The target is a DUF465 domain-containing protein from Bradymonadales, possibly a single domain of it: MQQRRTPMSESPSSLDELRAQHLELKERLQALEKLRSLSPEEQFEARVIKKRKLAIKDAMRALEQQNT

The starting binder is a nanobody (VHH), numbered sequentially rather than by an antibody scheme: EVQLVESGGGVVQPGGSLRLSCAASGFTISNDSLYWYRQAAGIERELIASIGVRDSAYYVDSVKGRFTISRDNSENTMYLQMNSLRAEDTGLYYCARLPLRKILLGPNIFGGYSYWGQGTLVTVSS

Predicted complex (target, then binder):
């Protein structure tokens, strides 16, 4: 199994990159939350999204503190 | 094998328009967040726009209102419509893919890697 990467994929995320990722995860979670009930696959996705959103918010907050 | 190929770059006058394409192979774009970056001479690449799996779009302030990101899942291709081009938009434009399940900052996530195209050159000059 062969992995591929470029030098640019390994740079630390910028604030704009984190904002873009946060927006995507927010929209996906909102779509799941509109359903009457969630399948087991959707329940798993929602849990992963919530965890990832929290991590991204913490990173955004850290970068914002550096810029203030 | 995963490949991203940009096209549609060229020379255009200020105020002009271009439409960039990012043709994907080796994966189905509907399951991924996709990104456009650009790199002007002598500076680091910068994010300019992204589109999520539910078509939510993010734009950096310098392009908001002028650029539109979109995709056509049936053609497995992402697009960037660039209007009202300015000299500062000159640069090499790349498309990029991040795996749907990868958390950029999250620990313990299995995952793939970010993939990049080779770039397409946009020159805005009078």
């Amino acid at each position: 199994m062969q992995q591929r990467r470029t030098p640019m994929s390994e740079s630390p995320s910028s604030l704009d990159e984190l904002r873009a990722q946060h927006l995507e995860l927010k929209e996906r979670l909102q779509a799941l939350e509109k359903l009457r009930s969630l399948s087991p696959e959707e329940q798993f996705e929602a849990r992963v999204i919530k965890k990832r959103k929290l991590a991204i918010k913490d990173a955004m907050r850290a970068l914002e503190q550096q810029n203030t | 094998e995963v490949q991203l190929v940009e096209s549609g770059g060229g020379v255009v006058q200020p105020g002009g328009s271009l439409r960039l394409s990012c043709a994907a192979s080796g994966f189905t774009i509907s399951n991924d967040s996709l990104y456009w970056y650009r790199q002007a001479a002598g500076i680091e690449r910068e994010l300019i726009a992204s589109i999520g799996v539910r078509d939510s779009a993010y734009y950096v302030d310098s392009v908001k209102g002028r650029f539109t990101i979109s995709r056509d899942n049936s053609e497995n291709t992402m697009y960037l419509q660039m209007n009202s081009l300015r000299a500062e938009d000159t640069g090499l434009y790349y498309c990029a893919r991040l795996p749907l399940r990868k958390i950029l900052l999250g620990p313990n996530i299995f995952g793939g890697y970010s993939y990049w195209g080779q770039g397409t050159l946009v020159t805005v000059s009078s």

All structures and outcomes here come from computed predictions of the interface, and none reflects a measured affinity.

The first mutant carries Ser50Trp in CDR2, and it scores below the starting design, which remains the incumbent. Ser50 only grazes target Ala20, and with tryptophan there the binder cannot be placed reliably. A likely reason is that the large indole has too little room against the target helix.

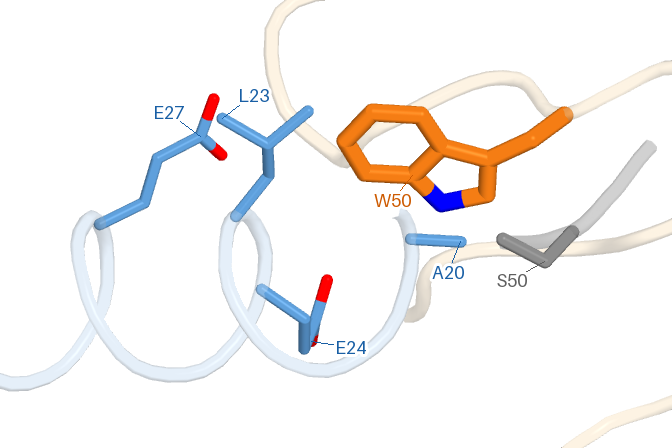
Ser50Trp, with the old side chain in gray, the new one in orange, and target Ala20, Leu23, Glu24 and Glu27 in blue. Dashes in these pictures mark polar contacts in a single prediction; a bond that most other predictions lack is treated as absent in the text.

Tyr58Lys in CDR2 comes with Leu100Val and Tyr115Asp in CDR3, and the predicted effect is negative. In the incumbent, Tyr58 hydrogen-bonds to target Asp16 and lies against Asp16, Arg19 and Ala20. Binder Leu100 rests on target Arg28, while Tyr115 brushes target Arg4. The mutant has no dependable pose. Losing the ring and hydroxyl at position 58 is a plausible cost, but the mutations cannot be judged separately.

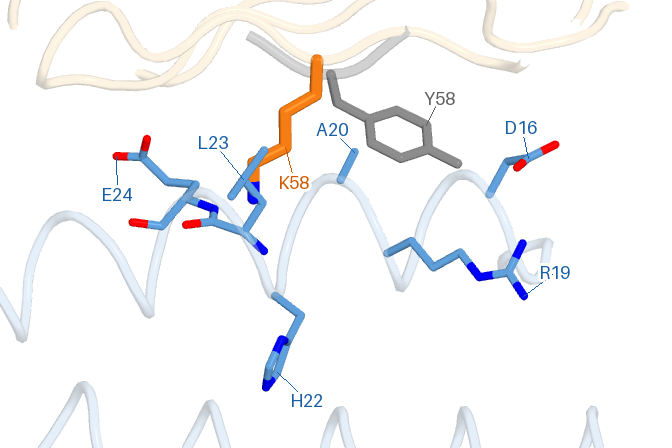
Tyr58Lys laid onto the incumbent's pose, near target Asp16, Arg19, Ala20 and Leu23.

Arg54Glu, in CDR2, scores about level with the incumbent and is not kept. Arg54 touches target Ala31, whereas the glutamate sits against target Glu27 in a shifted pose. Binder Leu100 gains contact with target Gln21, and Ile103 loses target Arg52. Since reversing the charge makes so little difference, the arginine's positive charge seems dispensable.

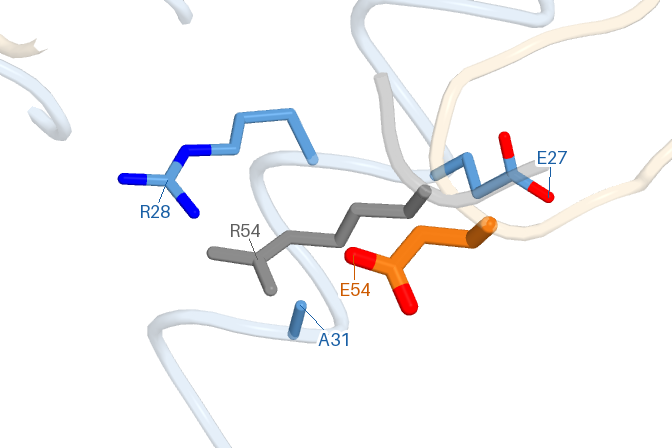
Arg54Glu beside target Glu27, Arg28 and Ala31.

Together, Ser50Glu and Ser56His in CDR2 and Tyr113Arg in CDR3 are expected to hurt badly. Before the change, Ser50 is close to target Ala20, Ser56 meets target Leu23 and Glu27, and Tyr113 lies along target Arg4 and Arg5. No convincing pose emerges afterwards. Repulsion may contribute, because the glutamate would approach an acidic helix face and the arginine a basic loop.

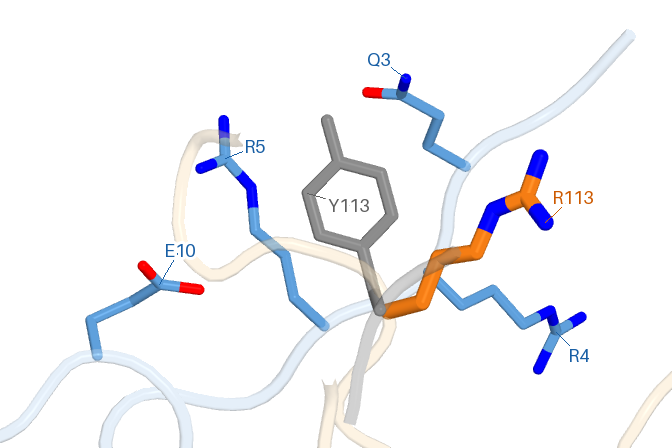
Tyr113Arg overlaid on the incumbent's pose, with target Gln3, Arg4, Arg5 and Glu10.

For Leu104Val in CDR3, the predicted effect is neutral, and the incumbent stays. The pose moves, but neither leucine nor valine keeps a consistent contact with the target. Shortening the side chain therefore appears to remove nothing that this design depends on.

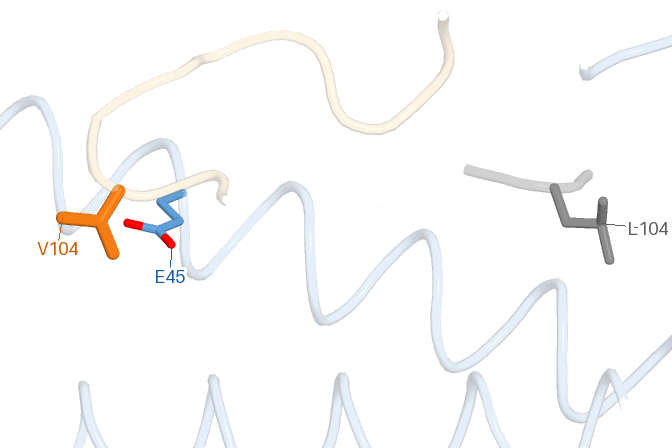
Leu104Val near target Glu45, with the incumbent laid onto the mutant's pose.

A mutant combining Tyr58Gly with the CDR3 mutations Arg101Asn and Leu105Ile scores below the incumbent. Arg101 has no lasting target contact, and Leu105 only skims target Ala55. Glycine at 58, however, removes the whole side chain that bonds to target Asp16 and covers Arg19 and Ala20. That makes it the likeliest cause, although the mutant yields no trustworthy structure and the other mutations may contribute.

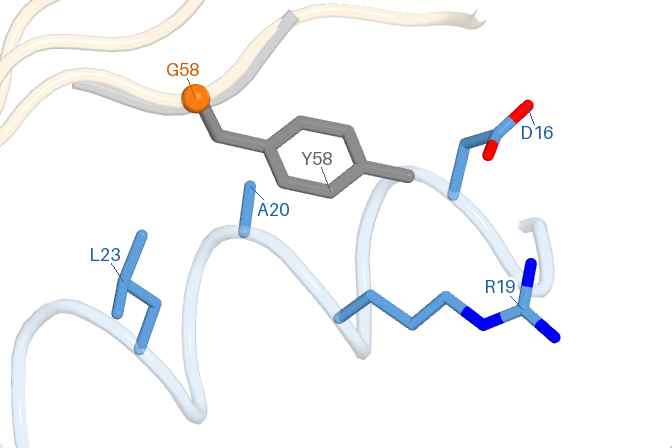
Tyr58Gly placed on the incumbent's pose, with target Asp16, Arg19, Ala20 and Leu23.

With Ser33Phe in CDR1 and Gly52Arg and Arg54His in CDR2, the predicted effect is strongly negative. Binder Ser33 and Gly52 both lightly touch target Glu24, and Arg54 reaches target Ala31. The mutant's placement is uncertain. Putting bulky side chains where very small residues face the helix may keep the surfaces from closing, even though arginine could in principle pair with a glutamate.

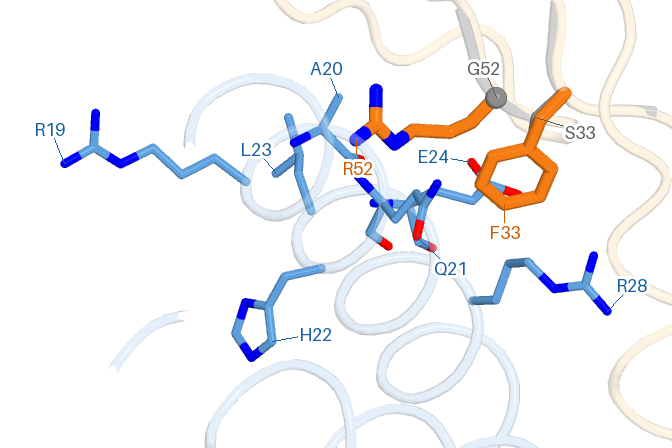
Gly52Arg and Ser33Phe laid onto the incumbent's pose, near target Ala20, Gln21, Leu23, Glu24 and Arg28.

On its own, Tyr58Leu is expected to hurt. Leucine is hydrophobic, but it has neither a hydroxyl to offer target Asp16 nor a flat ring to lay across Arg19 and Ala20, and the model settles on no clear pose. This mutant isolates position 58, and it suggests that hydrophobicity alone cannot replace what the tyrosine provides.

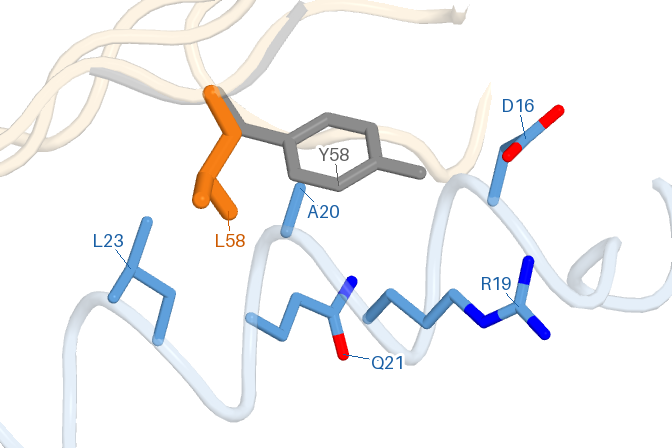
Tyr58Leu superimposed on the incumbent's pose, beside target Asp16, Arg19 and Ala20.

Val53His, in CDR2, is expected to make little difference and is not carried forward. Valine bonds to target Glu24 through its backbone. Histidine keeps that bond, adds a side-chain hydrogen bond to the same glutamate and leans on target Glu24, Glu27 and Arg28. The contacts do not explain why this fuller engagement brings no gain.

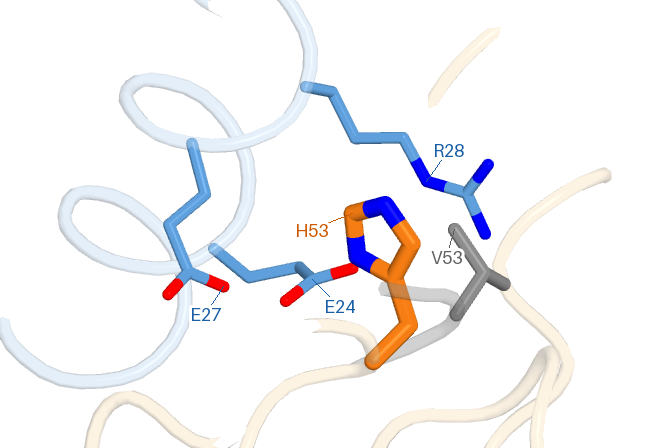
Val53His with target Glu24, Glu27 and Arg28.

The Leu104Pro mutant scores about the same as the incumbent, which is retained. Neither residue engages the target steadily. In the altered pose, binder Arg54 leaves target Ala31 and comes near the like-charged target Lys34, while Ile103 loses target Arg52. These changes look unfavorable, yet they carry no evident predicted cost.

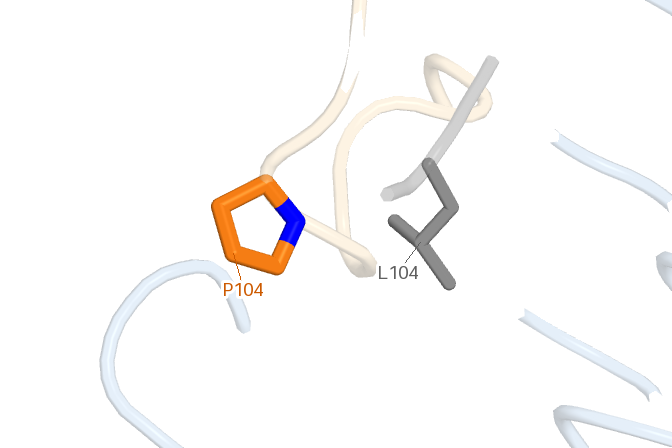
Leu104Pro with the incumbent laid onto the mutant's pose and no target residue close enough to draw.

Arg54Tyr scores above the incumbent and takes its place. Where arginine rests on target Ala31, tyrosine covers both Glu27 and Ala31. Its ring probably suits the surface formed by the alanine methyl and the carbon chain of the glutamate. Elsewhere, binder Leu104 gains contact with target Val48, Ile103 gives up its packing against target Arg52, and framework Arg45 approaches the like-charged target Arg4. Tyr54 is carried forward.

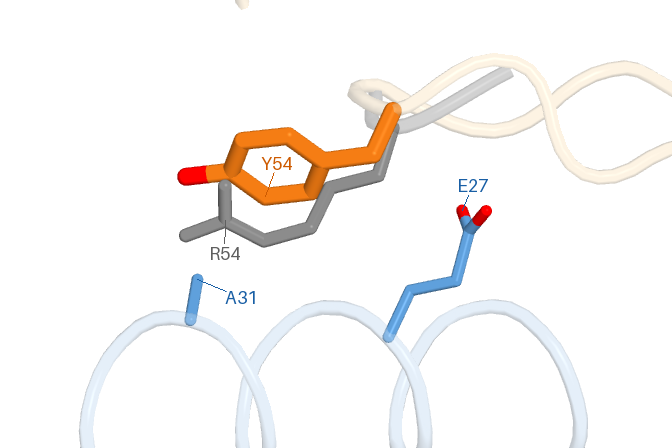
Arg54Tyr beside target Glu27 and Ala31, with the earlier binder laid onto the mutant's pose.

Adding Gly52Pro along with the CDR3 mutations Ile109Pro and Phe110Trp has a large negative predicted effect. Gly52 sits just within reach of target Glu24 and Glu27, while Ile109 and Phe110 make no persistent target contact. The mutant gives no reliable complex. Proline restricts the backbone and removes its amide hydrogen, so either loop may be distorted, and the larger tryptophan could also play a part.

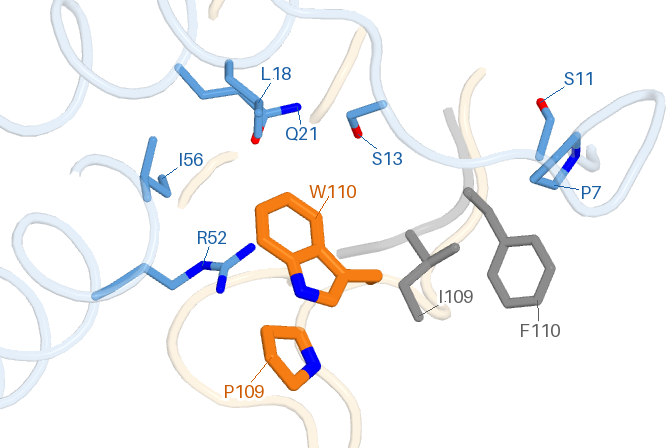
Phe110Trp and Ile109Pro laid onto the incumbent's pose, near target Pro7, Leu18, Gln21, Arg52 and Ile56.

Gly52Thr alone has essentially no predicted effect, so the incumbent is unchanged. Glycine scarcely reaches the helix, whereas threonine nestles against target Leu23, Glu24 and Glu27 and hydrogen-bonds to Glu27. Binder Arg45 is no longer close to target Arg4, but Ser56 loses a backbone hydrogen bond to target Glu27. A small polar side chain evidently fits, with gains and losses that may cancel.

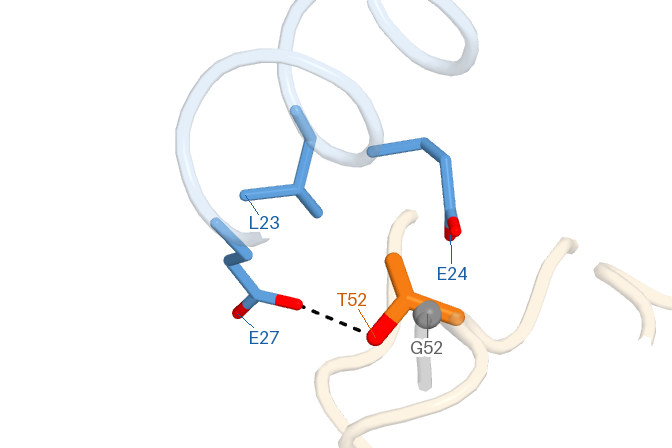
Gly52Thr with target Leu23, Glu24 and Glu27.

The CDR3 combination of Leu100Val, Leu104Glu and Ile109Glu scores far below the incumbent. Leu100 lies against target Arg28 and Leu104 against target Val48 and Ile49, and neither replacement holds a steady contact. Position 109 has none before or after. The pose shifts, binder Ile103 loses target Leu25 and its backbone bond to target Arg52, and Ser56 loses its backbone bond to target Glu27. A carboxylate is a poor match for the hydrophobic patch under position 104, which may explain part of the drop.

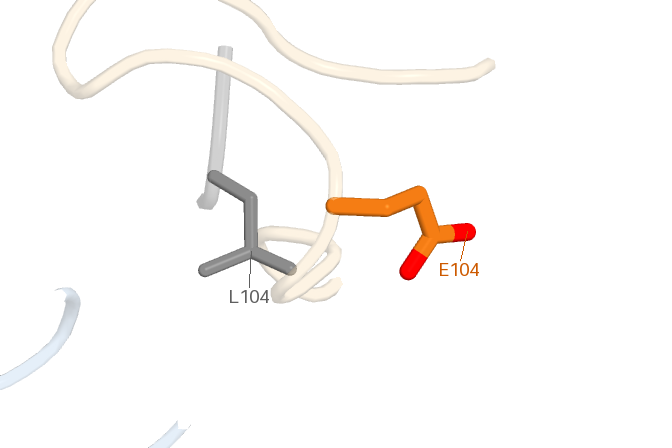
Leu104Glu with the incumbent overlaid on the mutant's pose and no target residue within drawing range.

Ser56Lys and Tyr58Asn, joined by Gly112Leu in CDR3, are expected to hurt severely. In the incumbent, Ser56 touches target Leu23 and bonds to target Glu27 through both backbone and side chain. Tyr58 holds its place at target Asp16, Arg19 and Ala20, and Gly112 grazes target Pro7. The mutant cannot be positioned with confidence. The result fits the earlier losses of Tyr58, and added bulk at 56 or 112 might deepen it.

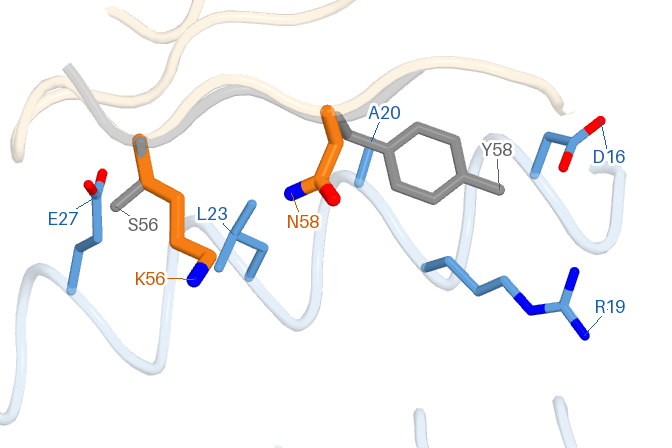
Tyr58Asn and Ser56Lys placed on the incumbent's pose, with target Asp16, Arg19, Ala20, Leu23 and Glu27.

Gly52Thr returns alongside Lys102Glu and Leu104Ile in CDR3, and the predicted effect is strongly positive. This mutant becomes the incumbent, with all three mutations kept. Thr52 again fits against target Leu23, Glu24 and Glu27 and bonds to Glu27. Ile104 retains the leucine's contacts with target Val48 and Ile49 and extends to Leu25 and Glu45. Position 102 has no stable target contact as either lysine or glutamate. Elsewhere, binder Leu100 gains target Glu24, Tyr58 loses target Ala20, and Ser56 loses target Leu23 and its backbone bond to Glu27.

Because Gly52Thr is neutral alone, the gain presumably needs one or both CDR3 mutations, perhaps in concert with the threonine. A better fit of isoleucine to the hydrophobic patch is a reasonable reading, but an indirect effect of the charge reversal at 102 cannot be excluded.

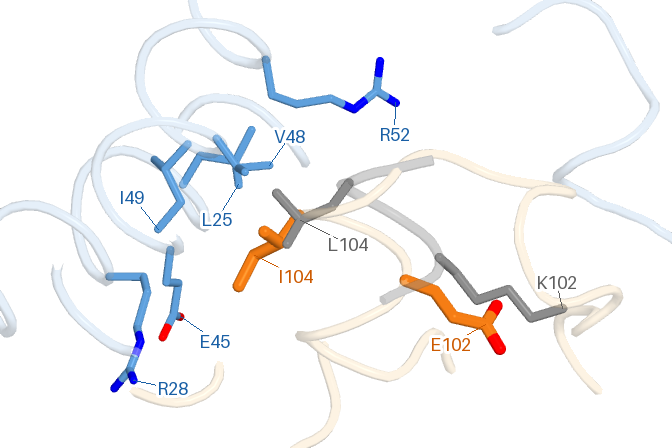
Leu104Ile and Lys102Glu with target Leu25, Arg28, Glu45, Val48, Ile49 and Arg52.

A mutant with Tyr35Phe in CDR1, Ser56Gly and Tyr113Asn scores on a par with the incumbent and is set aside. Tyr35 brushes target Ala20 and Gln21, and phenylalanine brushes only Ala20. Glycine at 56 gives up the serine's hydrogen bond to target Glu27, remaining in faint contact with it and Leu23. Asn113 does not maintain the tyrosine's contacts with target Arg5 and Pro7. These interactions appear to contribute little in this design.

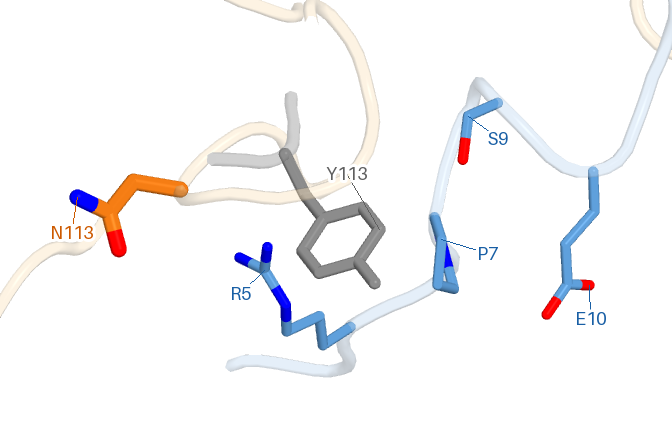
Tyr113Asn near target Arg5, Pro7, Ser9 and Glu10.

Tyr113Trp is expected neither to help nor to hurt, and tyrosine stays. The larger ring loses the packing against target Arg5 and Pro7 and finds no steady partner in exchange. As a single mutation, it supports the inference that this contact with the target's N-terminal loop is optional.

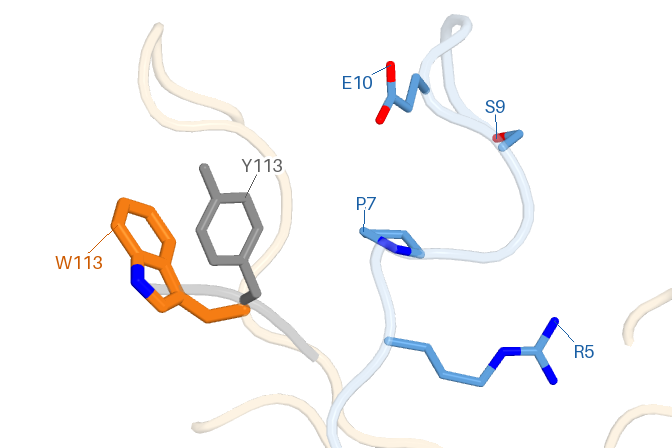
Tyr113Trp near target Arg5, Pro7, Ser9 and Glu10.

Combining Tyr54Asp, Leu105Pro and Tyr113Arg gives a mutant that scores far below the incumbent. Tyr54 spans target Glu27, Arg28 and Ala31 and hydrogen-bonds to Arg28, whereas aspartate meets only Glu27, bringing like charges together. Arg113 loses the contacts with target Arg5 and Pro7, and position 105 has no regular partner either way. As the pose shifts, binder Thr52 and Val53 lose their hold on target Glu24. Binder Tyr35 gains a bond to that glutamate, while Ser56 and Tyr58 regain target Leu23 and Ala20, respectively. Losing the Tyr54 ring is a plausible cause, though proline may also reshape CDR3. Repulsion alone is less persuasive, since glutamate at 54 does about as well as arginine in the starting design.

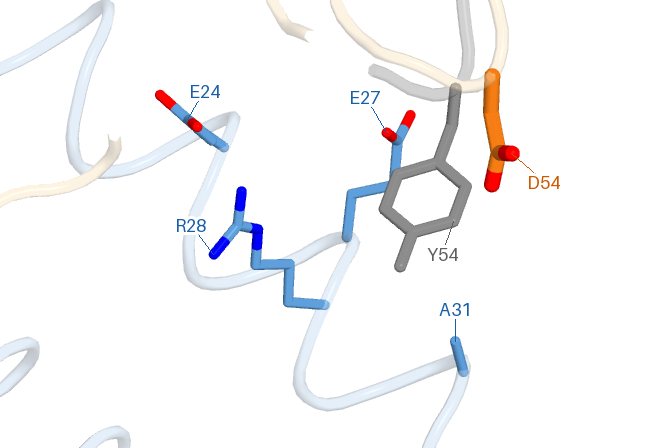
Tyr54Asp with target Glu24, Glu27, Arg28 and Ala31.

The best design overall carries Gly52Thr, Arg54Tyr, Lys102Glu and Leu104Ile. It scores far above the starting design, and its interface is predicted with moderate confidence.

Its sequence is: EVQLVESGGGVVQPGGSLRLSCAASGFTISNDSLYWYRQAAGIERELIASITVYDSAYYVDSVKGRFTISRDNSENTMYLQMNSLRAEDTGLYYCARLPLREIILGPNIFGGYSYWGQGTLVTVSS

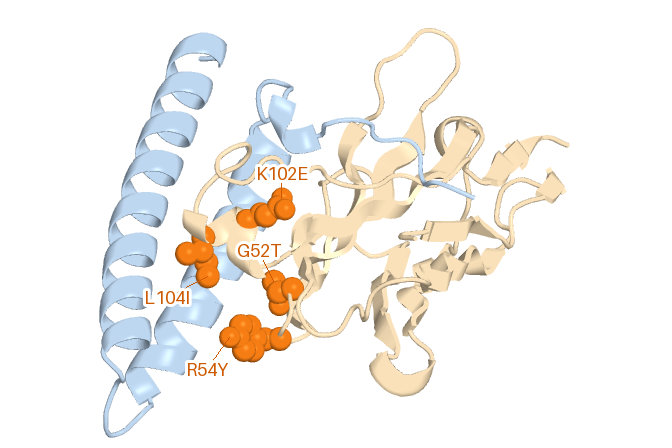
The whole final complex, with the target in pale blue, the binder in pale orange and the side chains that differ from the start as orange spheres.

Against this target, the predictions favor a binder that covers the helix face from Asp16 to Ala31 with aromatic rings at either end and compact residues between them. Binder Tyr58 supplies a ring and a hydrogen bond at target Asp16, and every mutant that replaces it scores lower. Tyrosine is also preferred at 54, over target Glu27, Arg28 and Ala31. Between them, binder Ser33, Thr52 and the Val53 backbone bond to target Glu24 or Glu27. Framework Tyr37, Leu47 and Val60 meet the target around Asp16 and Glu17, though no mutant tests them.

In CDR3, the predictions favor branched hydrophobic side chains: Leu100 against target Glu24 and Arg28, Ile103 beside target Leu25, and Ile104 on the patch formed by target Leu25, Val48 and Ile49. That preference rests on modelled contacts and combined mutations. Binder positions 35, 53, 56 and 113 tolerate some substitutions with little predicted change.

The clearest things to avoid are losing Tyr58 and placing tryptophan at 50. Less certainly, because they are tested only in combination, the predictions also disfavor bulk at 33 or 56, arginine or proline at 52, aspartate in place of Tyr54, and a negative charge at 50 or 104.